# Antibody Fv design against a Bacteroidota acyl carrier protein

Target acyl carrier protein: MEDKFLSLFREQFMETDIAAINHNTEFRTIGEWSSLLALCVIAMVDENYGVKLSDVDMKSCTRVADIYSIVSSRS

Starting Fv, with heavy (HC) and light (LC) chains each numbered sequentially: VH: DVQLQESGPGLVKPSQSLSLTCTVTGYSIRRGNVLNWIRQFPGNELEWMGYIIGKRVTGYNPSLKSRISITRDTSKNQFFLQLNPVTTEDTATYYCARASRRENSIYYWGQGTLVTVSA VL: DIKMTQSPSLMSASPGEKVTMTCSASSSDKAIYWYQQKPRSSPKPWIYLTFKLASGVPARFSGSGSGTSYSLTISSMEAEDAATYYCQQLGLFTVTFGAGTKLEIK

The two are predicted to dock like this:
Amino acid sequence: MEDKFLSLFREQFMETDIAAINHNTEFRTIGEWSSLLALCVIAMVDENYGVKLSDVDMKSCTRVADIYSIVSSRS
Amino acid sequence: DVQLQESGPGLVKPSQSLSLTCTVTGYSIRRGNVLNWIRQFPGNELEWMGYIIGKRVTGYNPSLKSRISITRDTSKNQFFLQLNPVTTEDTATYYCARASRRENSIYYWGQGTLVTVSA
Amino acid sequence: DIKMTQSPSLMSASPGEKVTMTCSASSSDKAIYWYQQKPRSSPKPWIYLTFKLASGVPARFSGSGSGTSYSLTISSMEAEDAATYYCQQLGLFTVTFGAGTKLEIK
């Protein structure tokens, strides 16, 4: 479910007001965003959805919803 | 207090396999940790070898990609390096290191273990 | 792939001098990490997320920079600051270190 994904995505952040993060958020504009946080997202997706996101997959995404679109299409 | 400790043979012959273990104490190696192997050559150059995050998401230095494997065992709180085959150019001090988003993504290093590759 | 260039490779400073060393990265969308290493010791976290001091690092240290150019600055050199400093960038699926700057006390 899309709400579950948003909750898991928000959990990766430690210093960001998660209420400001939603499906339309451009995740690279979040100040806390980093390659490490991207890796945390990739690992979360593997563990919870069995989907292995590549660097190409991540580069194709701008908004949180874009990541979920890939995840849902492959799970 | 969290500690990382490398272990394995200090001497390996060329064309054989190098296997190292990193044992982590005081912290569980669960999702959210990026677990790295890094080596330092004579002359002090650092080379990132690769990482594992989560159960099986890995990234490897392209120069090592055909020779390297990194795995983990959360029940033993350990992760492992396999480098096969080795040459004398693989002589280095090998470090394991971790980073966690709970600790501001800072890398914390083990003490290092010297591995000499010699006939 | 990402390239990290540190300069200078070797420098000396007298006690009390301001020290600046640089790290250039080939990509602009990443934060920089700095490590201090002394002989026979592992690298220690020193500066993280470009600007923030790791625990126990003296306030005379600072980090700066953005985009492809970053610096570590010591406002007033102390003898204990003699060490090799490495910068690091974490890319997606890769990690890159600079070659290091060795800082000696005069």

All structures and binding changes here come from computational prediction, not from measurement.

## Round 1

With LC L92->Q, the design was expected to be a weaker binder than the start, which remained the running best. In CDR-L3, leucine had lain against target A38, L39, I42, D55 and M58, whereas glutamine reached only D55 and K59. The neutral amide apparently offered too little in exchange for that largely hydrophobic contact.

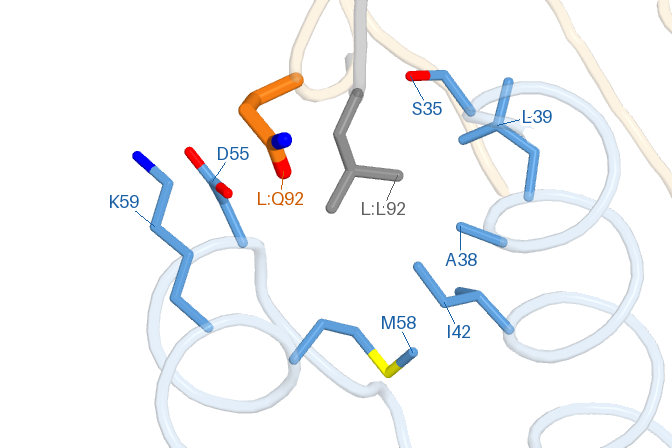
LC L92->Q near target L39, I42, D55 and K59, with the old side chain gray, the new one orange and target residues blue. Dashes in these pictures mark polar contacts in a single prediction; the description keeps to bonds found in a majority of the models.

## Round 2

HC R56->M made the modelled interface deteriorate. This CDR-H2 arginine had formed a salt bridge with target D46 while sitting near the like-charged K52. Methionine touched K52 but lost D46, suggesting that the bridge was worth more than relief from the repulsion.

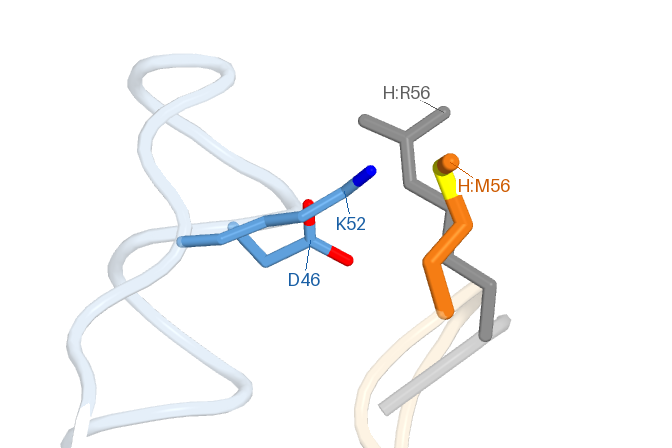
HC R56->M with target D46 and K52.

## Round 3

HC G32->R + LC A31->E gave what was expected to be a stronger binder, the new running best. In CDR-H1, glycine had only grazed target C40; arginine rested on it and formed a salt bridge with E47. HC R101 also gained target L37 and a bridge to E32. LC position 31, in CDR-L1, made no steady contact before or after, so the arginine seemed the likelier contributor, although neither mutation was tested alone.

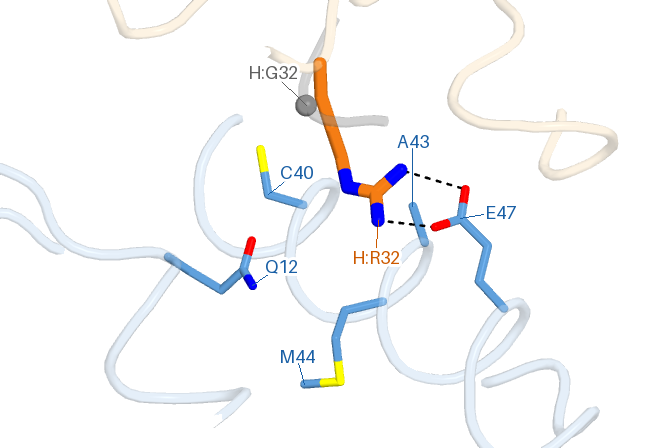
HC G32->R with target Q12, C40, A43, M44 and E47.

## Round 4

After HC A99->S + HC E103->P, both in CDR-H3, the modelled interface was about as good as before, and the running best stayed. Serine reached target L36, while position 103 remained without steady contact. HC K55 and R102 gained hydrogen bonds to target E47 and M14, but HC R101 lost target E32 and L37, so gains and losses may have cancelled.

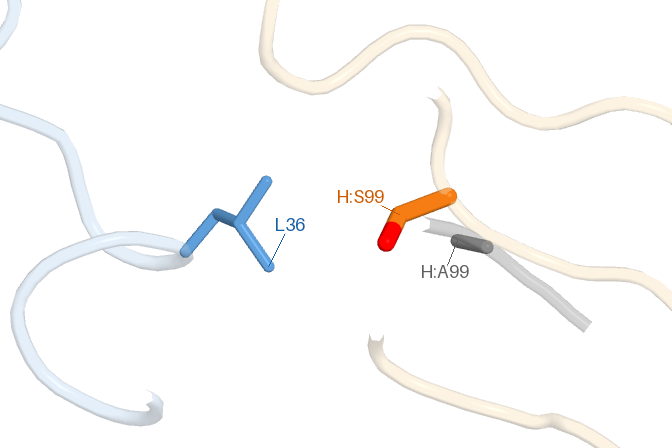
HC A99->S beside target L36.

## Round 5

HC R101->N + LC L92->M left predicted binding essentially unchanged and was not kept. The shorter asparagine gave up the salt bridge to target E32 and contact with M14, L36 and C40, but hydrogen-bonded to S34. Methionine preserved leucine's hydrophobic contacts. New hydrogen bonds from HC R32 and K55 to the target may have offset the losses.

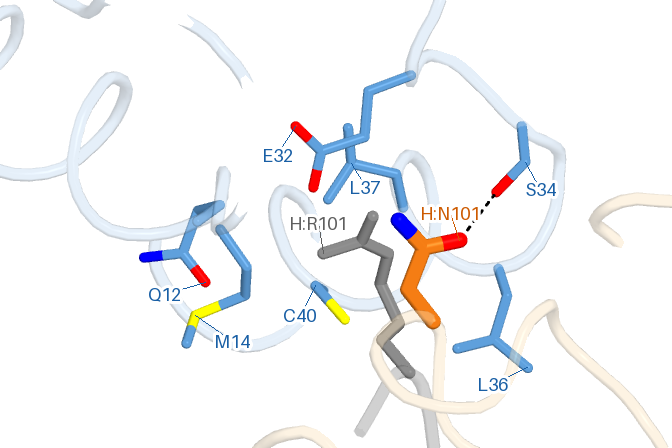
HC R101->N among target M14, E32, S34, L36, L37 and C40.

## Round 6

The modelled interface improved with HC E103->P + LC L90->M, and both were carried forward. In CDR-L3, flexible methionine settled against target S35, which leucine had only brushed. Proline lightly touched target E15 and removed a negative charge near it. As in round 4, HC K55 gained a backbone hydrogen bond to target E47 and HC R101 lost target E32 and L37. Proline had brought no net gain there, hinting that methionine mattered, but its different partner left the credit uncertain.

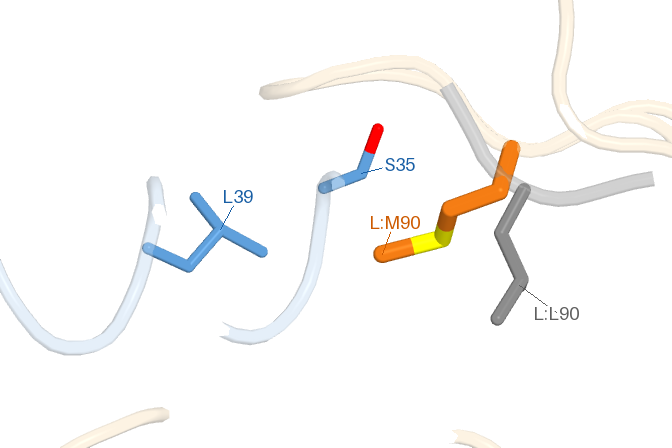
LC L90->M with target S35 and L39.

## Round 7

LC L92->D was expected to make a stronger binder and became the running best. Aspartate abandoned leucine's hydrophobic contacts and lay near the like-charged target D55, but formed a salt bridge with K59. Meanwhile, LC F93 took up target A38 and L39. The charge pair and this repacking could explain why aspartate helped where neutral glutamine, in an earlier background, had not.

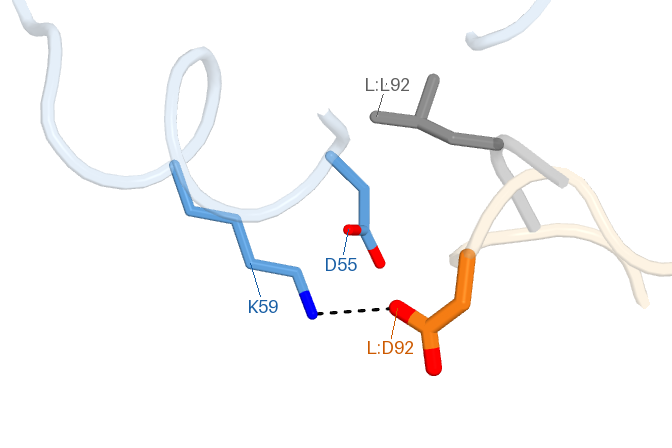
LC L92->D with target D55 and K59, the old binder laid onto the new pose.

## Round 8

LC L49->S + LC F93->L produced a weaker predicted binder. Leucine at 93 kept target L39 and D55 but lost the ring's contacts with A38 and I42. In CDR-L2, serine lost a marginal contact with target S34, and LC E31 slipped off target S35. Thinner coverage of the hydrophobic patch was a plausible cause, though not isolated.

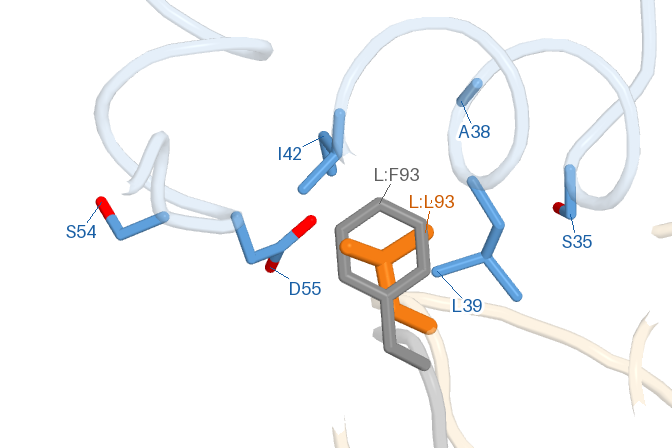
LC F93->L with target A38, L39, I42 and D55.

## Round 9

With HC N33->S + HC R56->K, the modelled interface deteriorated. Lysine retained the salt bridge to target D46 but not arginine's close packing against it, and HC K55 lost its packing on target E47. In CDR-H1, serine lost a faint contact with target L36. Charge alone might not suffice at 56, although serine could share the blame.

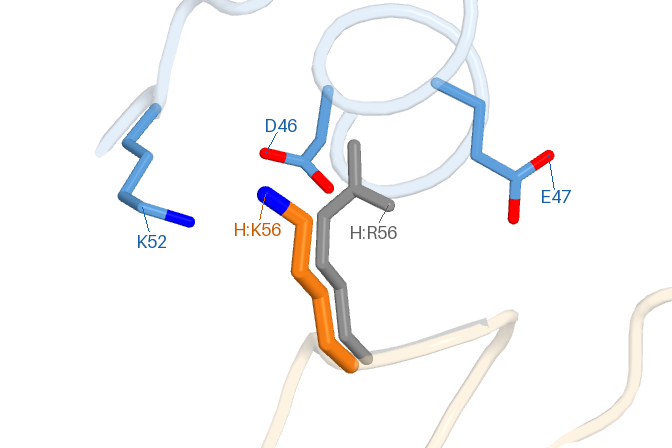
HC R56->K with target D46, E47 and K52.

## Round 10

HC G54->F + LC F93->M was expected to yield a much weaker binder. In CDR-H2, glycine had just skimmed target A43 and E47. Phenylalanine covered C40, A43 and M44, exactly the target residues that HC R32 lost, suggesting competition for one surface. Methionine at 93 kept target L39 and I42 and gained S54, but lost A38 and D55.

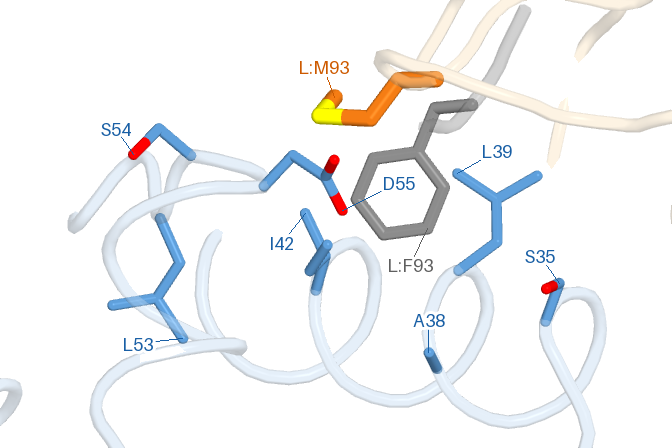
LC F93->M with target A38, L39, I42, S54 and D55.

## Round 11

HC G54->W + HC R56->Y caused a large deterioration of the modelled interface. Tryptophan lay on target A43 and E47, and HC R32 again lost target C40, A43 and M44. Tyrosine made no steady contact, forfeiting the bridge to target D46. Both probably hurt, and the repeated loss at HC R32 argued against bulk at 54.

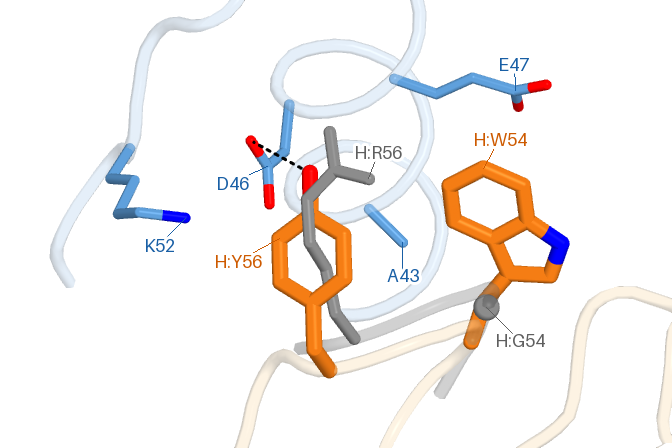
HC G54->W + HC R56->Y with target A43, D46, E47 and K52.

## Round 12

A far weaker binder was expected from HC S100->Y + HC R102->F. Tyrosine, like serine, hardly reached target L36. Phenylalanine lay against target E15 and E32 but could not replace arginine's hydrogen bond to the M14 backbone. Farther along CDR-H3, HC N104 and S105 lost hydrogen bonds to the target's E32 backbone and S34. The rings seemed poorly suited to these polar target loops.

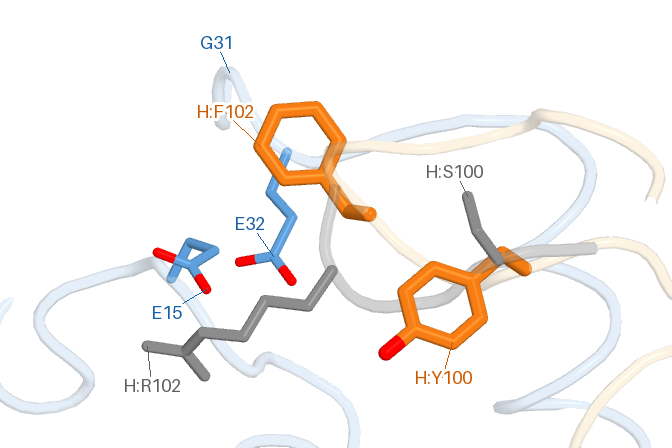
HC S100->Y + HC R102->F with target E15, G31 and E32, the old binder laid onto the new pose.

## Round 13

HC R56->M, tried now on the current running best, again gave a weaker predicted binder. The salt bridge to target D46 vanished, methionine scarcely reached D46 or K52, and HC K55 lost its packing on target E47. With round 2, this supported a need for positive charge here.

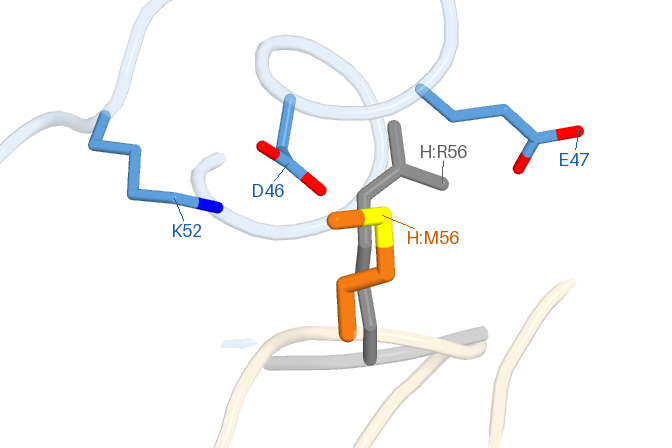
HC R56->M with target D46, E47 and K52.

## Round 14

The modelled interface deteriorated sharply with HC N33->F + HC P103->I. The old residues had only grazed target L36 and E15, respectively, and neither replacement made steady contact. HC R102, N104 and S105 lost hydrogen bonds to target M14, E32 and S34, although HC N104 found one to the target's L36 backbone. Removing proline's constraint or adding a nearby ring may have reshaped CDR-H3.

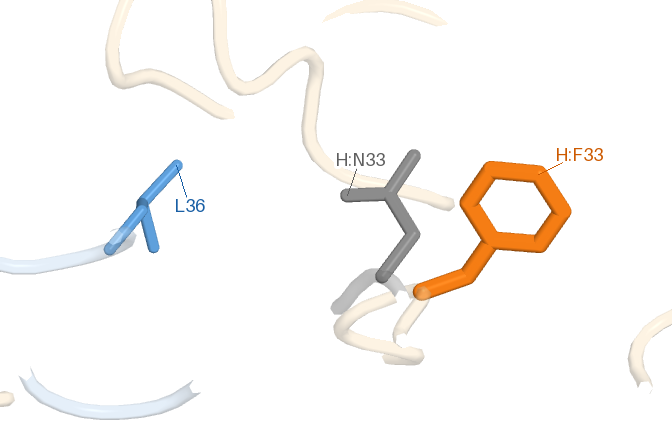
HC N33->F near target L36.

## Round 15

HC R32->I + LC G91->S was expected to be a weaker binder. Isoleucine still covered target C40, A43 and M44, but could form neither arginine's hydrogen bond to Q12 nor its salt bridge to E47. In CDR-L3, serine lost glycine's slight contact with target S35. Arginine's polar tip probably mattered, though the serine's effect was not separated.

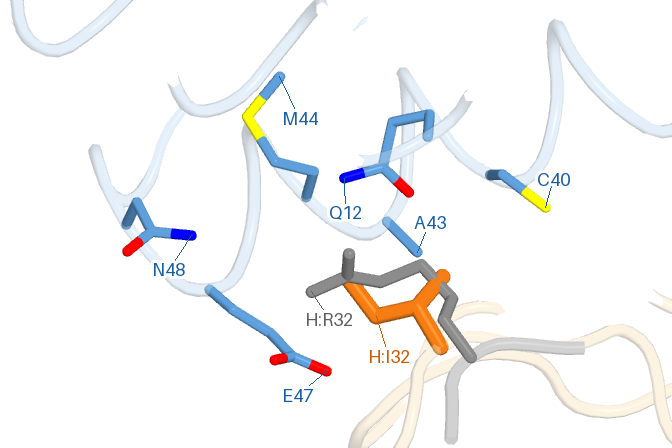
HC R32->I with target Q12, C40, A43, M44 and E47.

## Round 16

HC S105->F alone made the modelled interface deteriorate greatly. The CDR-H3 serine had hydrogen-bonded to target S34, whereas phenylalanine found no steady contact. HC N104 also lost its bond to the target's E32 backbone, suggesting that the small hydroxyl side chain helped seat its neighbour.

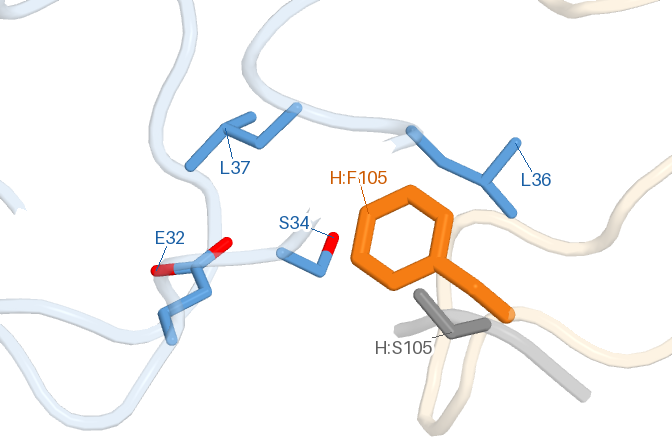
HC S105->F with target E32, S34, L36 and L37.

## Round 17

With HC S105->K, a weaker binder was expected. Lysine also lost target S34 and made no steady contact, while HC R102 and N104 lost their bonds to the target backbone at M14 and E32. The drop was smaller than with phenylalanine, but a long polar side chain apparently could not stand in for serine either.

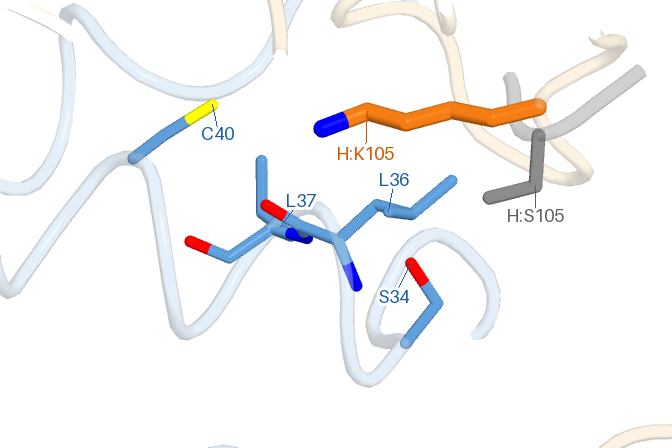
HC S105->K with target S34, L36, L37 and C40.

## Round 18

HC R102->E + LC L49->I led the modelled interface to deteriorate. Glutamate lost the hydrogen bond to the target's M14 backbone and the contact with E15, as might be expected for an acid facing an acidic loop. Isoleucine lost a faint contact with target S34. HC R32 also lost target Q12, A43 and M44, which neither mutation's own contacts explained.

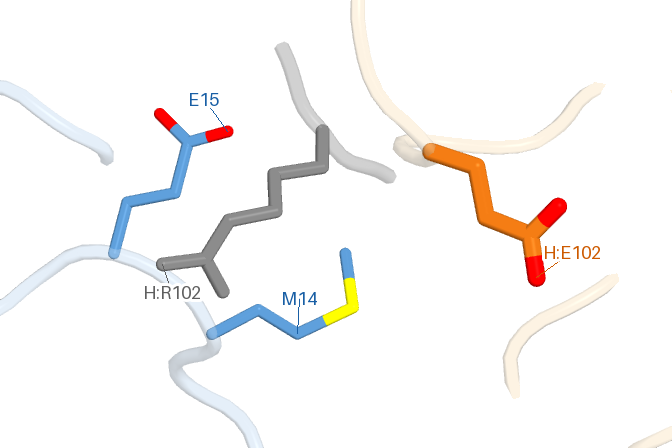
HC R102->E with target M14 and E15.

## The best design and what the target wants

The best design came from round 7 and was expected to be a much stronger binder than the start. It carried HC G32->R + HC E103->P + LC A31->E + LC L90->M + LC L92->D.

Final sequence: VH: DVQLQESGPGLVKPSQSLSLTCTVTGYSIRRRNVLNWIRQFPGNELEWMGYIIGKRVTGYNPSLKSRISITRDTSKNQFFLQLNPVTTEDTATYYCARASRRPNSIYYWGQGTLVTVSA VL: DIKMTQSPSLMSASPGEKVTMTCSASSSDKEIYWYQQKPRSSPKPWIYLTFKLASGVPARFSGSGSGTSYSLTISSMEAEDAATYYCQQMGDFTVTFGAGTKLEIK

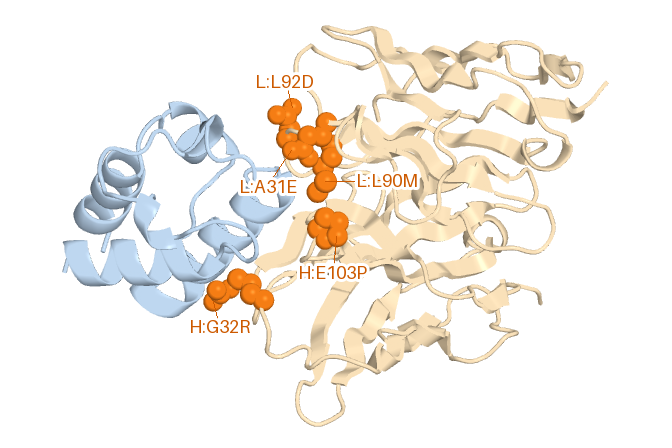
The final complex, with the target pale blue, the binder pale orange and side chains that differ from the start as orange spheres.

The predictions favored hydrophobic cover over the target's helical face from L36 to A43. HC V34, Y51, I53, V57 and A99 supplied it in the model, though they were mostly left unvaried. LC F93 covered target A38, L39 and I42, and both variants lacking its ring fared worse.

Around that face, the predictions favored complementary charges: arginine at HC 32 for target E47, arginine at HC 56 for target D46, and aspartate at LC 92 for target K59. The last two were preferred despite like charges nearby.

Along the target's loops, they favored hydrogen-bonding side chains: HC R102 for the M14 backbone, HC N104 for the E32 backbone and, most clearly, a small serine at HC 105 for S34. LC E31 and M90 met target S35 in the final model, while HC 101 appeared to tolerate asparagine.

The predictions disfavored large side chains at HC 105 and loss of the positive charge at HC 56. Paired mutations also cautioned against rings at HC 33, 54, 100 and 102, an acid at HC 102, and replacing HC P103. Added bulk repeatedly coincided with lost contacts at other binder positions, so the favored design kept glycine at HC 54 and left CDR-H3's hydrogen bonds intact.